# Side-chain swaps in an antibody Fv against a nucleotidyltransferase domain

The target is a polymerase beta nucleotidyltransferase domain-containing protein from unclassified Spirochaetota.

Target sequence: MITKNEIKQKLREHSPLLKQYHVRRIGIFGSFVNGMQNEKSDIDLLVDFSDTITLFDYVHLADSITSFMNKNVDLIDVDGIRPVIKDHILNEVEWIEGL

Starting Fv, numbered sequentially along each chain: VH: EVQLQQSGPELVKPGASVKMSCKASGYTTYLDIMHWVKQKPGQGLEWIGYIVLNNGQTKYNEKFKGKATLTSDKSSSTAYMELSSLTSEDSAVYYCARFRAESYWGQGTLVTVSA VL: DIVMTQSPATLSVTPGDRVSLSCRASQSINNFLHWYRQKSHESPRLLIKYATQSASGIPSRFSGSGSGSDFTLSINSVEPEDVGVYYCQNTGNNTVTFGSGTKLEIK

Here is the predicted structure of the unmutated complex.
């Protein structure tokens, strides 16, 4: 089963792809952060973009991440989080260093 | 596993409207984009448009503006397509689909327009 | 609007043949080109994504090549089960467009 540290390392290894899609920062939250993950858990990622991207570009980015993770990824735009739950997610998220 | 279940076949008269459904189950993501595709008997695939299930955002192939109307019900993960002012040219199988890292298609809804 | 042109329209082959199916875009779509096979009375099935990447569970005899505006699907040893219609799909330029299809038949 893939670990939180392996997820972080794979993201760092693909920094050029993330920059191509204007990713300013990306972080992990959810089950892989709180230790509740299992073999069926999706990887929850929070992304912050430095510029506007199209809906299809967003999908292409998510597909690329899913491909190199070899595991389902839920990619969530920080600007799209409902205000009610945003503070909770932001307090939980572990942003990736060295992008 | 993602599954897309479409409503059953429709036999309708010219000039009427029809509304079909596509229910997604299994894995869903923050942005669930449901595409609709037309295929006339013995012919190719023609993209109608998409709807984003969680916010209702749509985009249409210009050819289908005024013909197709896409809506969704967020709480049930269901997309709908309504076809208006039906003619024999609208007789086709209509698919819903997700175009992601893996591509998922519904089983299709057959619409037959007959006097 | 991007036009996707597929050739040939029909391809009749013998099992074991190596075949190539062509798909051309009217303008560059980078690698946002996908290949599907549709068997009679079935929904399309994804074979190749992003021009060159095999979809999950697809036999290795299927491969894709090309980028920009010229794309090829290759089948290095056709099997009888490969009969069907093959479509290319563009997802570049924030739209979806399908080619007209290539029908693969066994002689």
């Amino acid at each position: 089963m893939i670990t939180k540290n392996e997820i972080k390392q794979k993201l760092r290894e693909h920094s050029p792809l993330l920059k191509q899609y204007h990713v300013r920062r990306i972080g992990i939250f959810g089950s892989f952060v709180n230790g509740m993950q299992n073999e069926k858990s999706d990887i929850d990622l929070l992304v912050d973009f430095s510029d506007t991207i199209t809906l299809f570009d967003y999908v292409h980015l998510a597909d690329s991440i899913t491909s190199f993770m070899n595991k389902n990824v839920d990619l969530i735009d920080v600007d799209g989080i409902r205000p009610v739950i945003k503070d909770h997610i932001l307090n939980e998220v572990e942003w990736i260093e060295g992008l | 596993e993602v599954q897309l279940q479409q409503s059953g076949p429709e036999l309708v008269k010219p000039g009427a409207s029809v509304k079909m459904s596509c229910k997604a189950s299994g894995y869903t993501t923050y942005l669930d984009i449901m595409h609709w595709v037309k295929q006339k008997p013995g012919q190719g695939l023609e993209w109608i448009g998409y709807i984003v299930l969680n916010n209702g955002q749509t985009k249409y192939n210009e050819k289908f503006k005024g013909k197709a109307t896409l809506t969704s019900d967020k709480s049930s993960s269901t997309a709908y397509m309504e076809l208006s002012s039906l003619t024999s040219e609208d007789s086709a199988v209509y698919y819903c689909a997700r175009f992601r890292a893996e591509s998922y298609w519904g089983q299709g809804t057959l619409v037959t327009v007959s006097a | 609007d991007i036009v996707m042109t597929q050739s040939p329209a029909t391809l009749s082959v013998t099992p074991g043949d190596r075949v190539s199916l062509s798909c051309r875009a009217s303008q560059s779509i980078n690698n946002f080109l996908h290949w599907y096979r549709q068997k009679s009375h079935e929904s399309p099935r994804l074979l190749i994504k992003y021009a060159t990447q095999s979809a999950s569970g697809i036999p290795s005899r299927f491969s894709g090549s090309g980028s920009g505006s010229d794309f090829t699907l290759s089948i290095n040893s056709v099997e009888p089960e490969d009969v069907g219609v093959y479509y290319c799909q563009n997802t570049g330029n924030n739209t979806v467009t399908f080619g007209s299809g290539t029908k693969l038949e066994i002689k």

All the complexes are models, and every binding outcome is predicted from them rather than measured.

## Design 1

Heavy-chain Y30F+R100I comes with light-chain N94V. Y30 lies against target Y58, I76, D77 and G80; R100 touches target V59 and salt-bridges D63; N94 meets target T54 and F56. When these swaps enter the starting Fv, our first reference, predicted binding declines sharply. No reliable pose emerges. Each swap removes a polar group, but their effects cannot be separated.

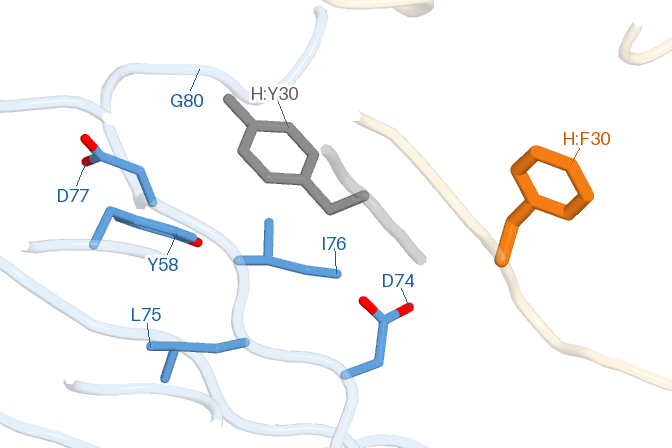
Heavy-chain Y30F overlaid on the earlier pose near target Y58 and I76, with the old side chain gray, the new one orange and target residues blue. Throughout, dashed lines are the polar contacts of just the one model drawn; the discussion ignores those that don't recur across predictions.

## Design 2

Heavy-chain R100H replaces the partner of target D63, and light-chain F32I replaces a ring resting on target H60. As a result, much predicted affinity is lost. The model finds no convincing pose. Histidine, short and mostly neutral, is probably a poor substitute for arginine, though F32I may contribute.

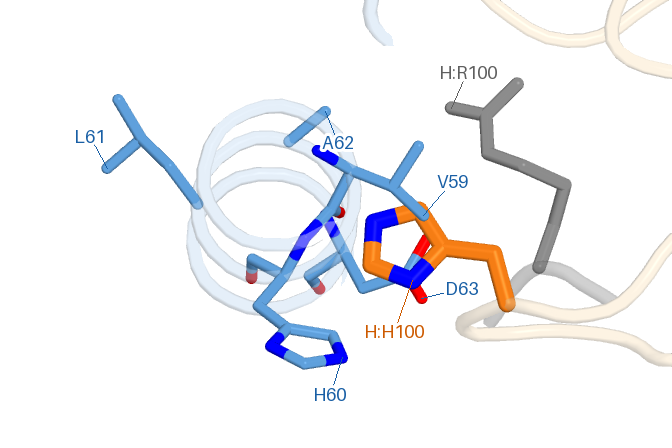
Heavy-chain R100H overlaid on the earlier pose near target V59 and D63.

## Design 3

Heavy-chain Y30H+Y50K joins light-chain V96Y. Y30 sits by target Y58 and I76, Y50 covers target L55 and F56, and V96 also touches F56. With these applied, predicted binding is greatly reduced. The pose is uncertain, but added charge and bulk around the hydrophobic F56 are plausible culprits.

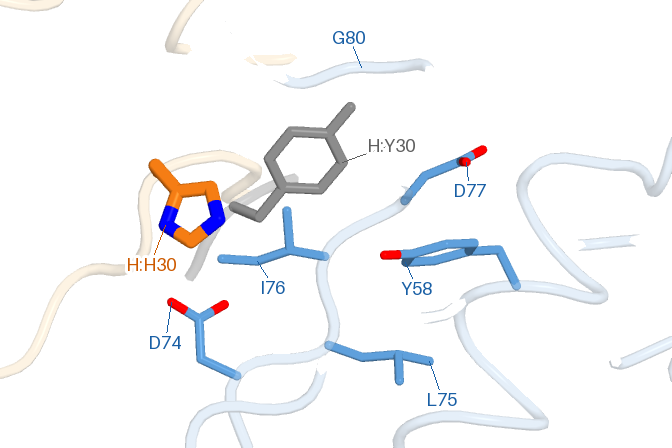
Heavy-chain Y30H overlaid on the earlier pose near target Y58 and I76.

## Design 4

Light-chain V96M alone changes a valine in contact with target F56. Judged against the reference, the modelled hold is far looser. No dependable pose remains. Since methionine is also hydrophobic, I suspect shape matters: a long, flexible chain may not fit where a compact, branched one does.

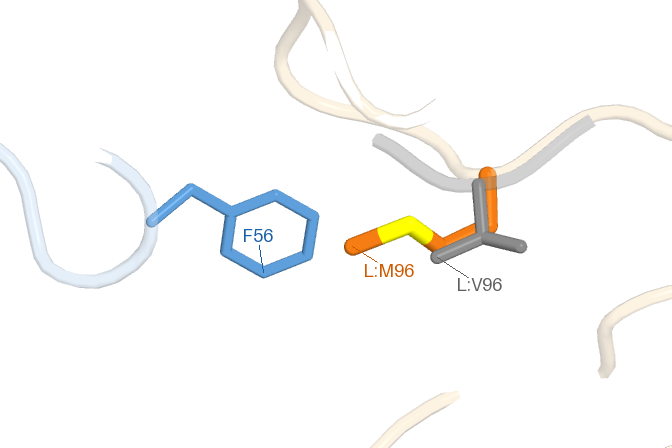
Light-chain V96M overlaid on the earlier pose beside target F56.

## Design 5

Heavy-chain Y30L+L31S alters two neighbors of target Y58, with Y30 also reaching target I76, D77 and G80. When the pair is introduced, predicted binding falls steeply. The Fv cannot be placed with confidence. Shrinking both side chains may leave too little surface against Y58.

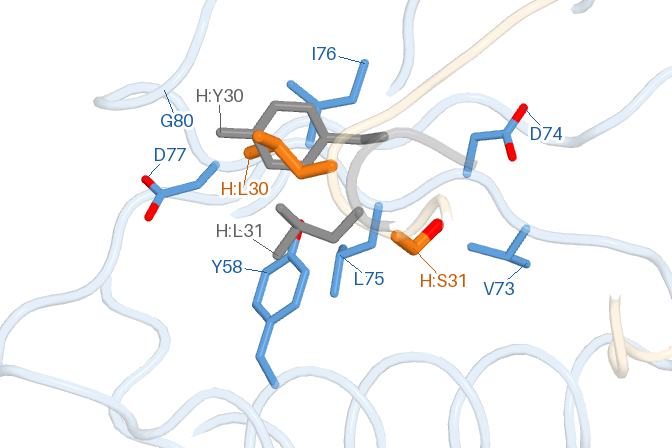
Heavy-chain Y30L+L31S near target Y58 and I76.

## Design 6

Heavy-chain R100Y replaces the arginine that touches target V59 and pairs with D63. As a result, predicted affinity is lost. The tyrosine rests on target A62 and D63 without a salt bridge. Heavy-chain Y30 and H35 also lose target Y58 and F56, respectively, and light-chain Y50 loses target H60. The charge pair apparently helps seat the wider interface.

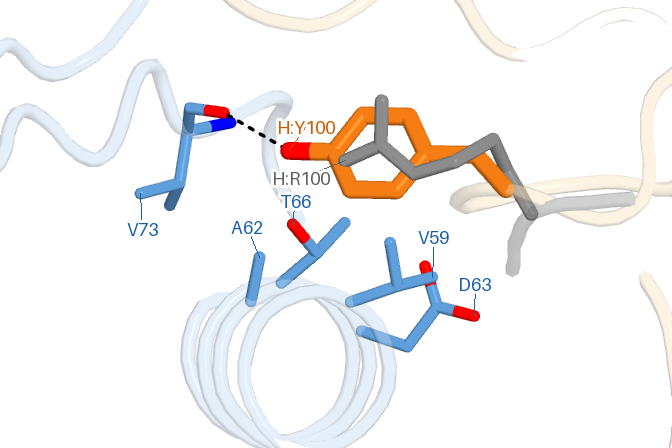
Heavy-chain R100Y near target V59, A62 and D63.

## Design 7

Light-chain N94D changes an asparagine lying against target T54 and F56. With it applied, predicted binding is enhanced, and this becomes the reference. The aspartate keeps both contacts and adds a hydrogen bond to T54. A target helix begins just after T54, and such a site, with its free backbone NH groups, should suit a carboxylate.

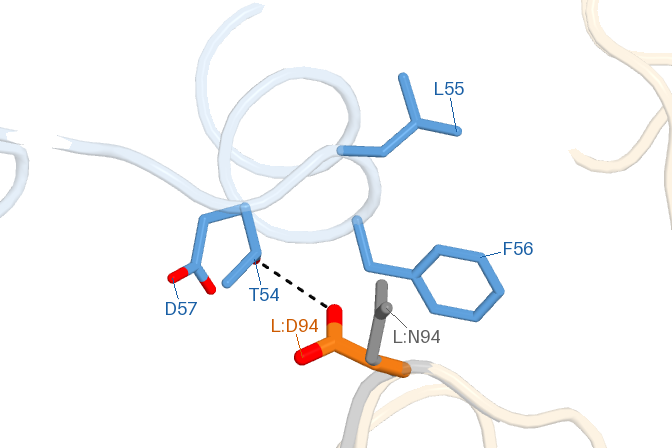
Light-chain N94D beside target T54, L55 and F56.

## Design 8

Next is light-chain F32K+T91S. F32 rests on target H60, while T91 touches target F56 and hydrogen-bonds to H60. Against the reference, the modelled hold is firmer, so both swaps are carried forward.

K32 forms a salt bridge with target D57, and S91 only grazes F56. Heavy-chain L31 gains target V59, heavy-chain I33 gains F56, and light-chain D94 bonds to the backbone of target L55. Meanwhile heavy-chain Y30 lets go of target D74 and D77, and light-chain Y50 loses its hydrogen bond to target D63. The new charge pair is an attractive explanation, but neither swap is tested alone.

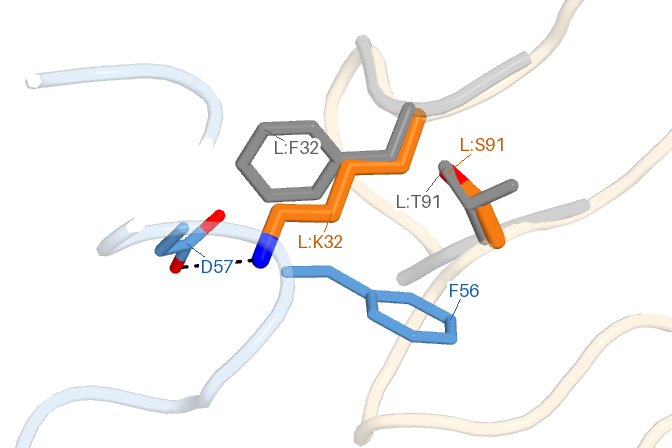
Light-chain F32K+T91S near target F56 and D57, with the old binder overlaid on the new pose.

## Design 9

Heavy-chain H35Y and light-chain Y50K replace rings touching target F56 and H60, respectively. When they enter the reference, predicted binding drops sharply. There is no trustworthy pose to inspect. Tyrosine may crowd F56, or lysine may cover H60 poorly.

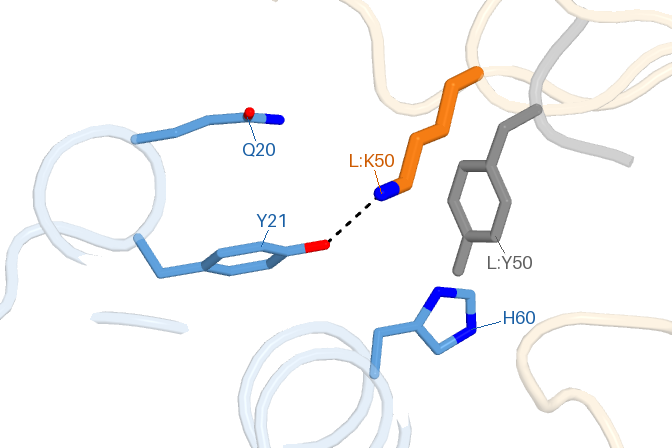
Light-chain Y50K near target Q20, Y21 and H60.

## Design 10

Heavy-chain Y30T+M34I comes with light-chain V96I. By now Y30 touches only target I76, M34 has no stable target contact, and V96 meets target F56. As a result of the three swaps, predicted affinity is gained, and this is the new reference.

T30 settles against target Y58 and A62, although heavy-chain L31 loses Y58. I34 stays off the target, and I96 keeps F56. Threonine may fit closer to the helix, and isoleucine adds a carbon while preserving valine's branching, but no single swap can take the credit.

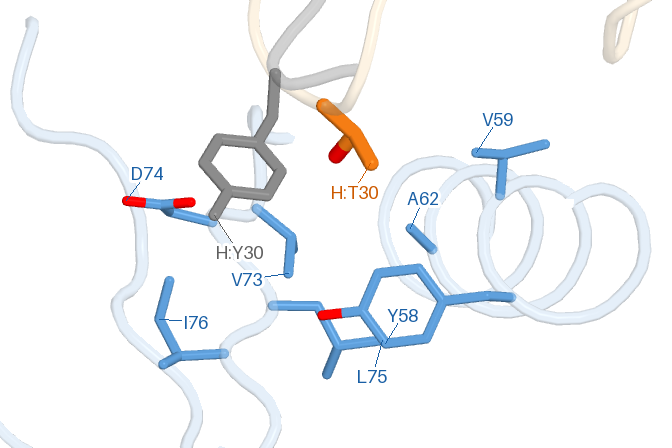
Heavy-chain Y30T near target Y58, A62 and I76.

## Design 11

Heavy-chain I33F changes a residue spanning target L55, F56 and V59. With it applied, predicted binding is reduced. The phenylalanine reaches the same three residues, but heavy-chain Y50 loses L55 and the backbone of heavy-chain A101 loses its hydrogen bond to target D63. The larger ring probably props the surfaces apart.

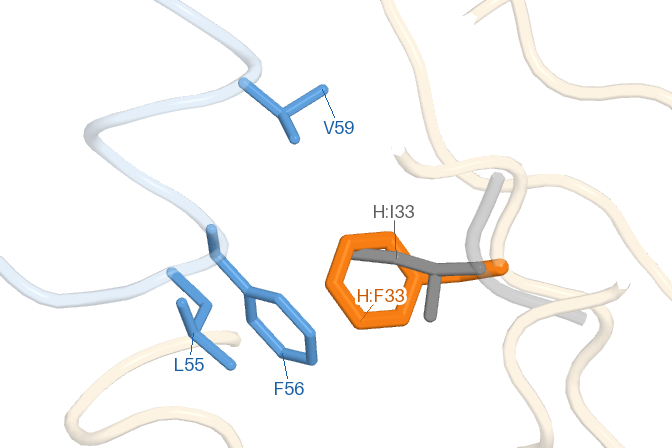
Heavy-chain I33F against target L55, F56 and V59.

## Design 12

Light-chain T95V+I96L alters two neighbors of target F56: T95 brushes it and I96 packs against it. Compared with the reference, the modelled hold is looser.

V95 makes no lasting contact. L96 retains F56, but heavy-chain I33, H35 and Y50 all lose it. New heavy-chain contacts, from F99 to F56, L31 to target Y58 and T30 to the target V73 backbone, evidently do not compensate. Leucine, like methionine, lacks a beta branch and may disturb the pocket around F56, though T95V could share the blame.

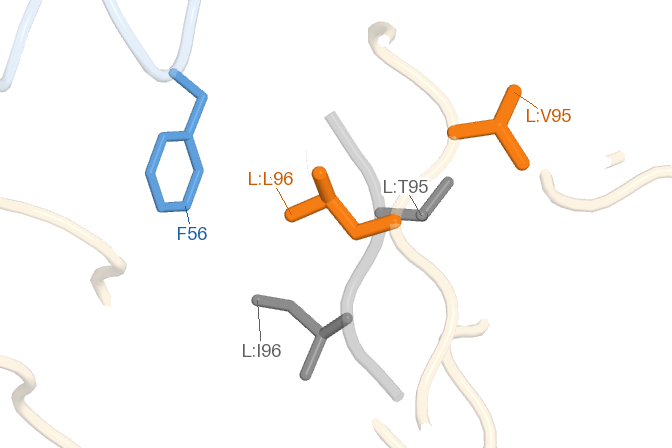
Light-chain T95V+I96L beside target F56.

## Design 13

Here the swaps are heavy-chain T29H+T30I+R100N. T29 skims target D42 and N72 through D74, T30 rests on target Y58 and A62, and R100 touches target V59 and salt-bridges D63. When these are introduced, predicted binding declines heavily.

H29 only brushes target V59, A62, D63 and V73, I30 hardly reaches D74, and N100 touches D63 with no charge to offer. Heavy-chain Y27 and L31 pick up target T66 and Y58, respectively. Losing both the salt bridge and the T30 packing probably outweighs those gains.

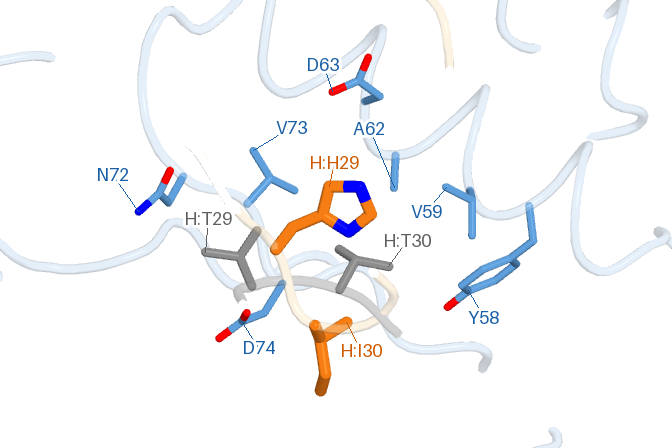
Heavy-chain T29H+T30I near target Y58, A62 and V73.

## Design 14

Heavy-chain R100E reverses the charge of the residue that lies against target V59 and pairs with D63. As a result, a great deal of predicted affinity is lost. Glutamate touches both residues but puts one carboxylate beside another, and the heavy-chain A101 backbone bond to D63 disappears. Heavy-chain R98 now pairs with D63, and heavy-chain L31 regains target Y58, yet neither rescues the design. Repulsion likely compounds the loss of R100.

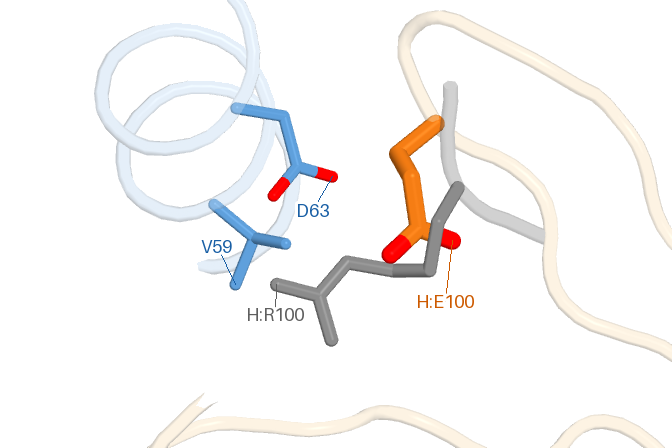
Heavy-chain R100E beside target V59 and D63.

## Design 15

Light-chain D94Y replaces an aspartate that nestles against target T54, L55 and F56 and hydrogen-bonds to the backbone of the latter two. With it applied, predicted binding is severely reduced. No credible pose is found. A bulky, neutral ring presumably cannot cap the helix as the carboxylate does.

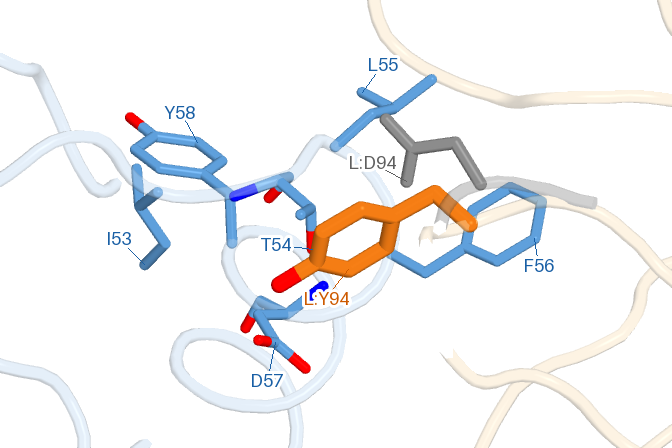
Light-chain D94Y overlaid on the earlier pose near target T54, L55 and F56.

## Design 16

Heavy-chain Y50V+R100Y is combined with light-chain D94Y. Y50 covers target L55 and F56, R100 pairs with target D63, and D94 bonds to the L55 and F56 backbone. Judged against the reference, the modelled hold is far looser. The pose is again unresolved. R100Y and D94Y each hurt on their own, so this says little about Y50V.

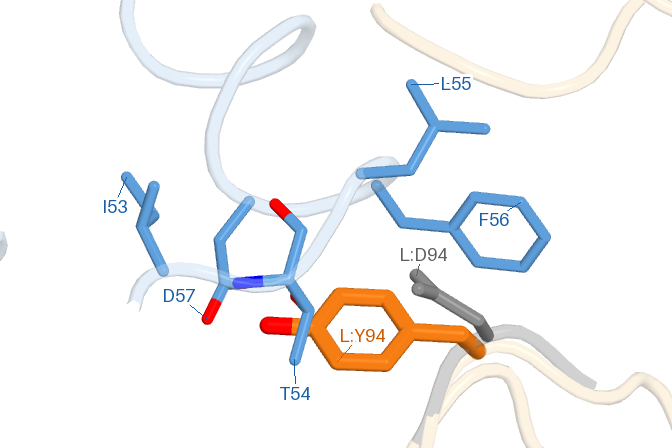
Light-chain D94Y overlaid on the earlier pose near target T54 through D57.

## What the target wants

The best overall is design 10, with heavy-chain Y30T+M34I and light-chain F32K+T91S+N94D+V96I. It has a confidently modelled interface and far better predicted binding than the start.

Final sequence: VH: EVQLQQSGPELVKPGASVKMSCKASGYTTTLDIIHWVKQKPGQGLEWIGYIVLNNGQTKYNEKFKGKATLTSDKSSSTAYMELSSLTSEDSAVYYCARFRAESYWGQGTLVTVSA VL: DIVMTQSPATLSVTPGDRVSLSCRASQSINNKLHWYRQKSHESPRLLIKYATQSASGIPSRFSGSGSGSDFTLSINSVEPEDVGVYYCQNSGNDTITFGSGTKLEIK

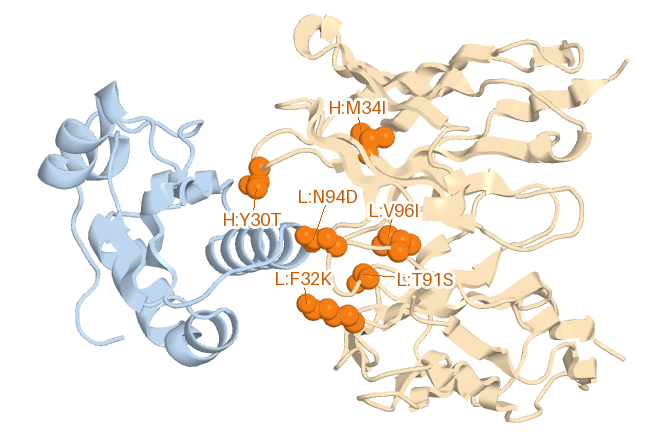
The final complex, with the target pale blue, the binder pale orange and side chains that differ from the start as orange spheres.

The predictions favor a snug grip on the target helix from L55 to D63. At its start, they favor a small hydrogen-bond acceptor, light-chain D94, facing the backbone. Target F56 is enclosed by heavy-chain I33, H35 and Y50 and light-chain I96, and position 96 seems to need a compact, beta-branched side chain.

The target's acidic residues are best met with positive charge: light-chain K32 for D57, and heavy-chain R100 for D63, which also bonds to heavy-chain Y27 and the A101 backbone. Heavy-chain T30 against target Y58 and A62, and light-chain Y50 against target H60, complete the grip. K32 and T30 arrive with other swaps, so their individual value is less certain.

The predictions argue against replacing heavy-chain R100, especially with an acid, against a large ring at heavy-chain 33 or light-chain 94, and against methionine at light-chain 96.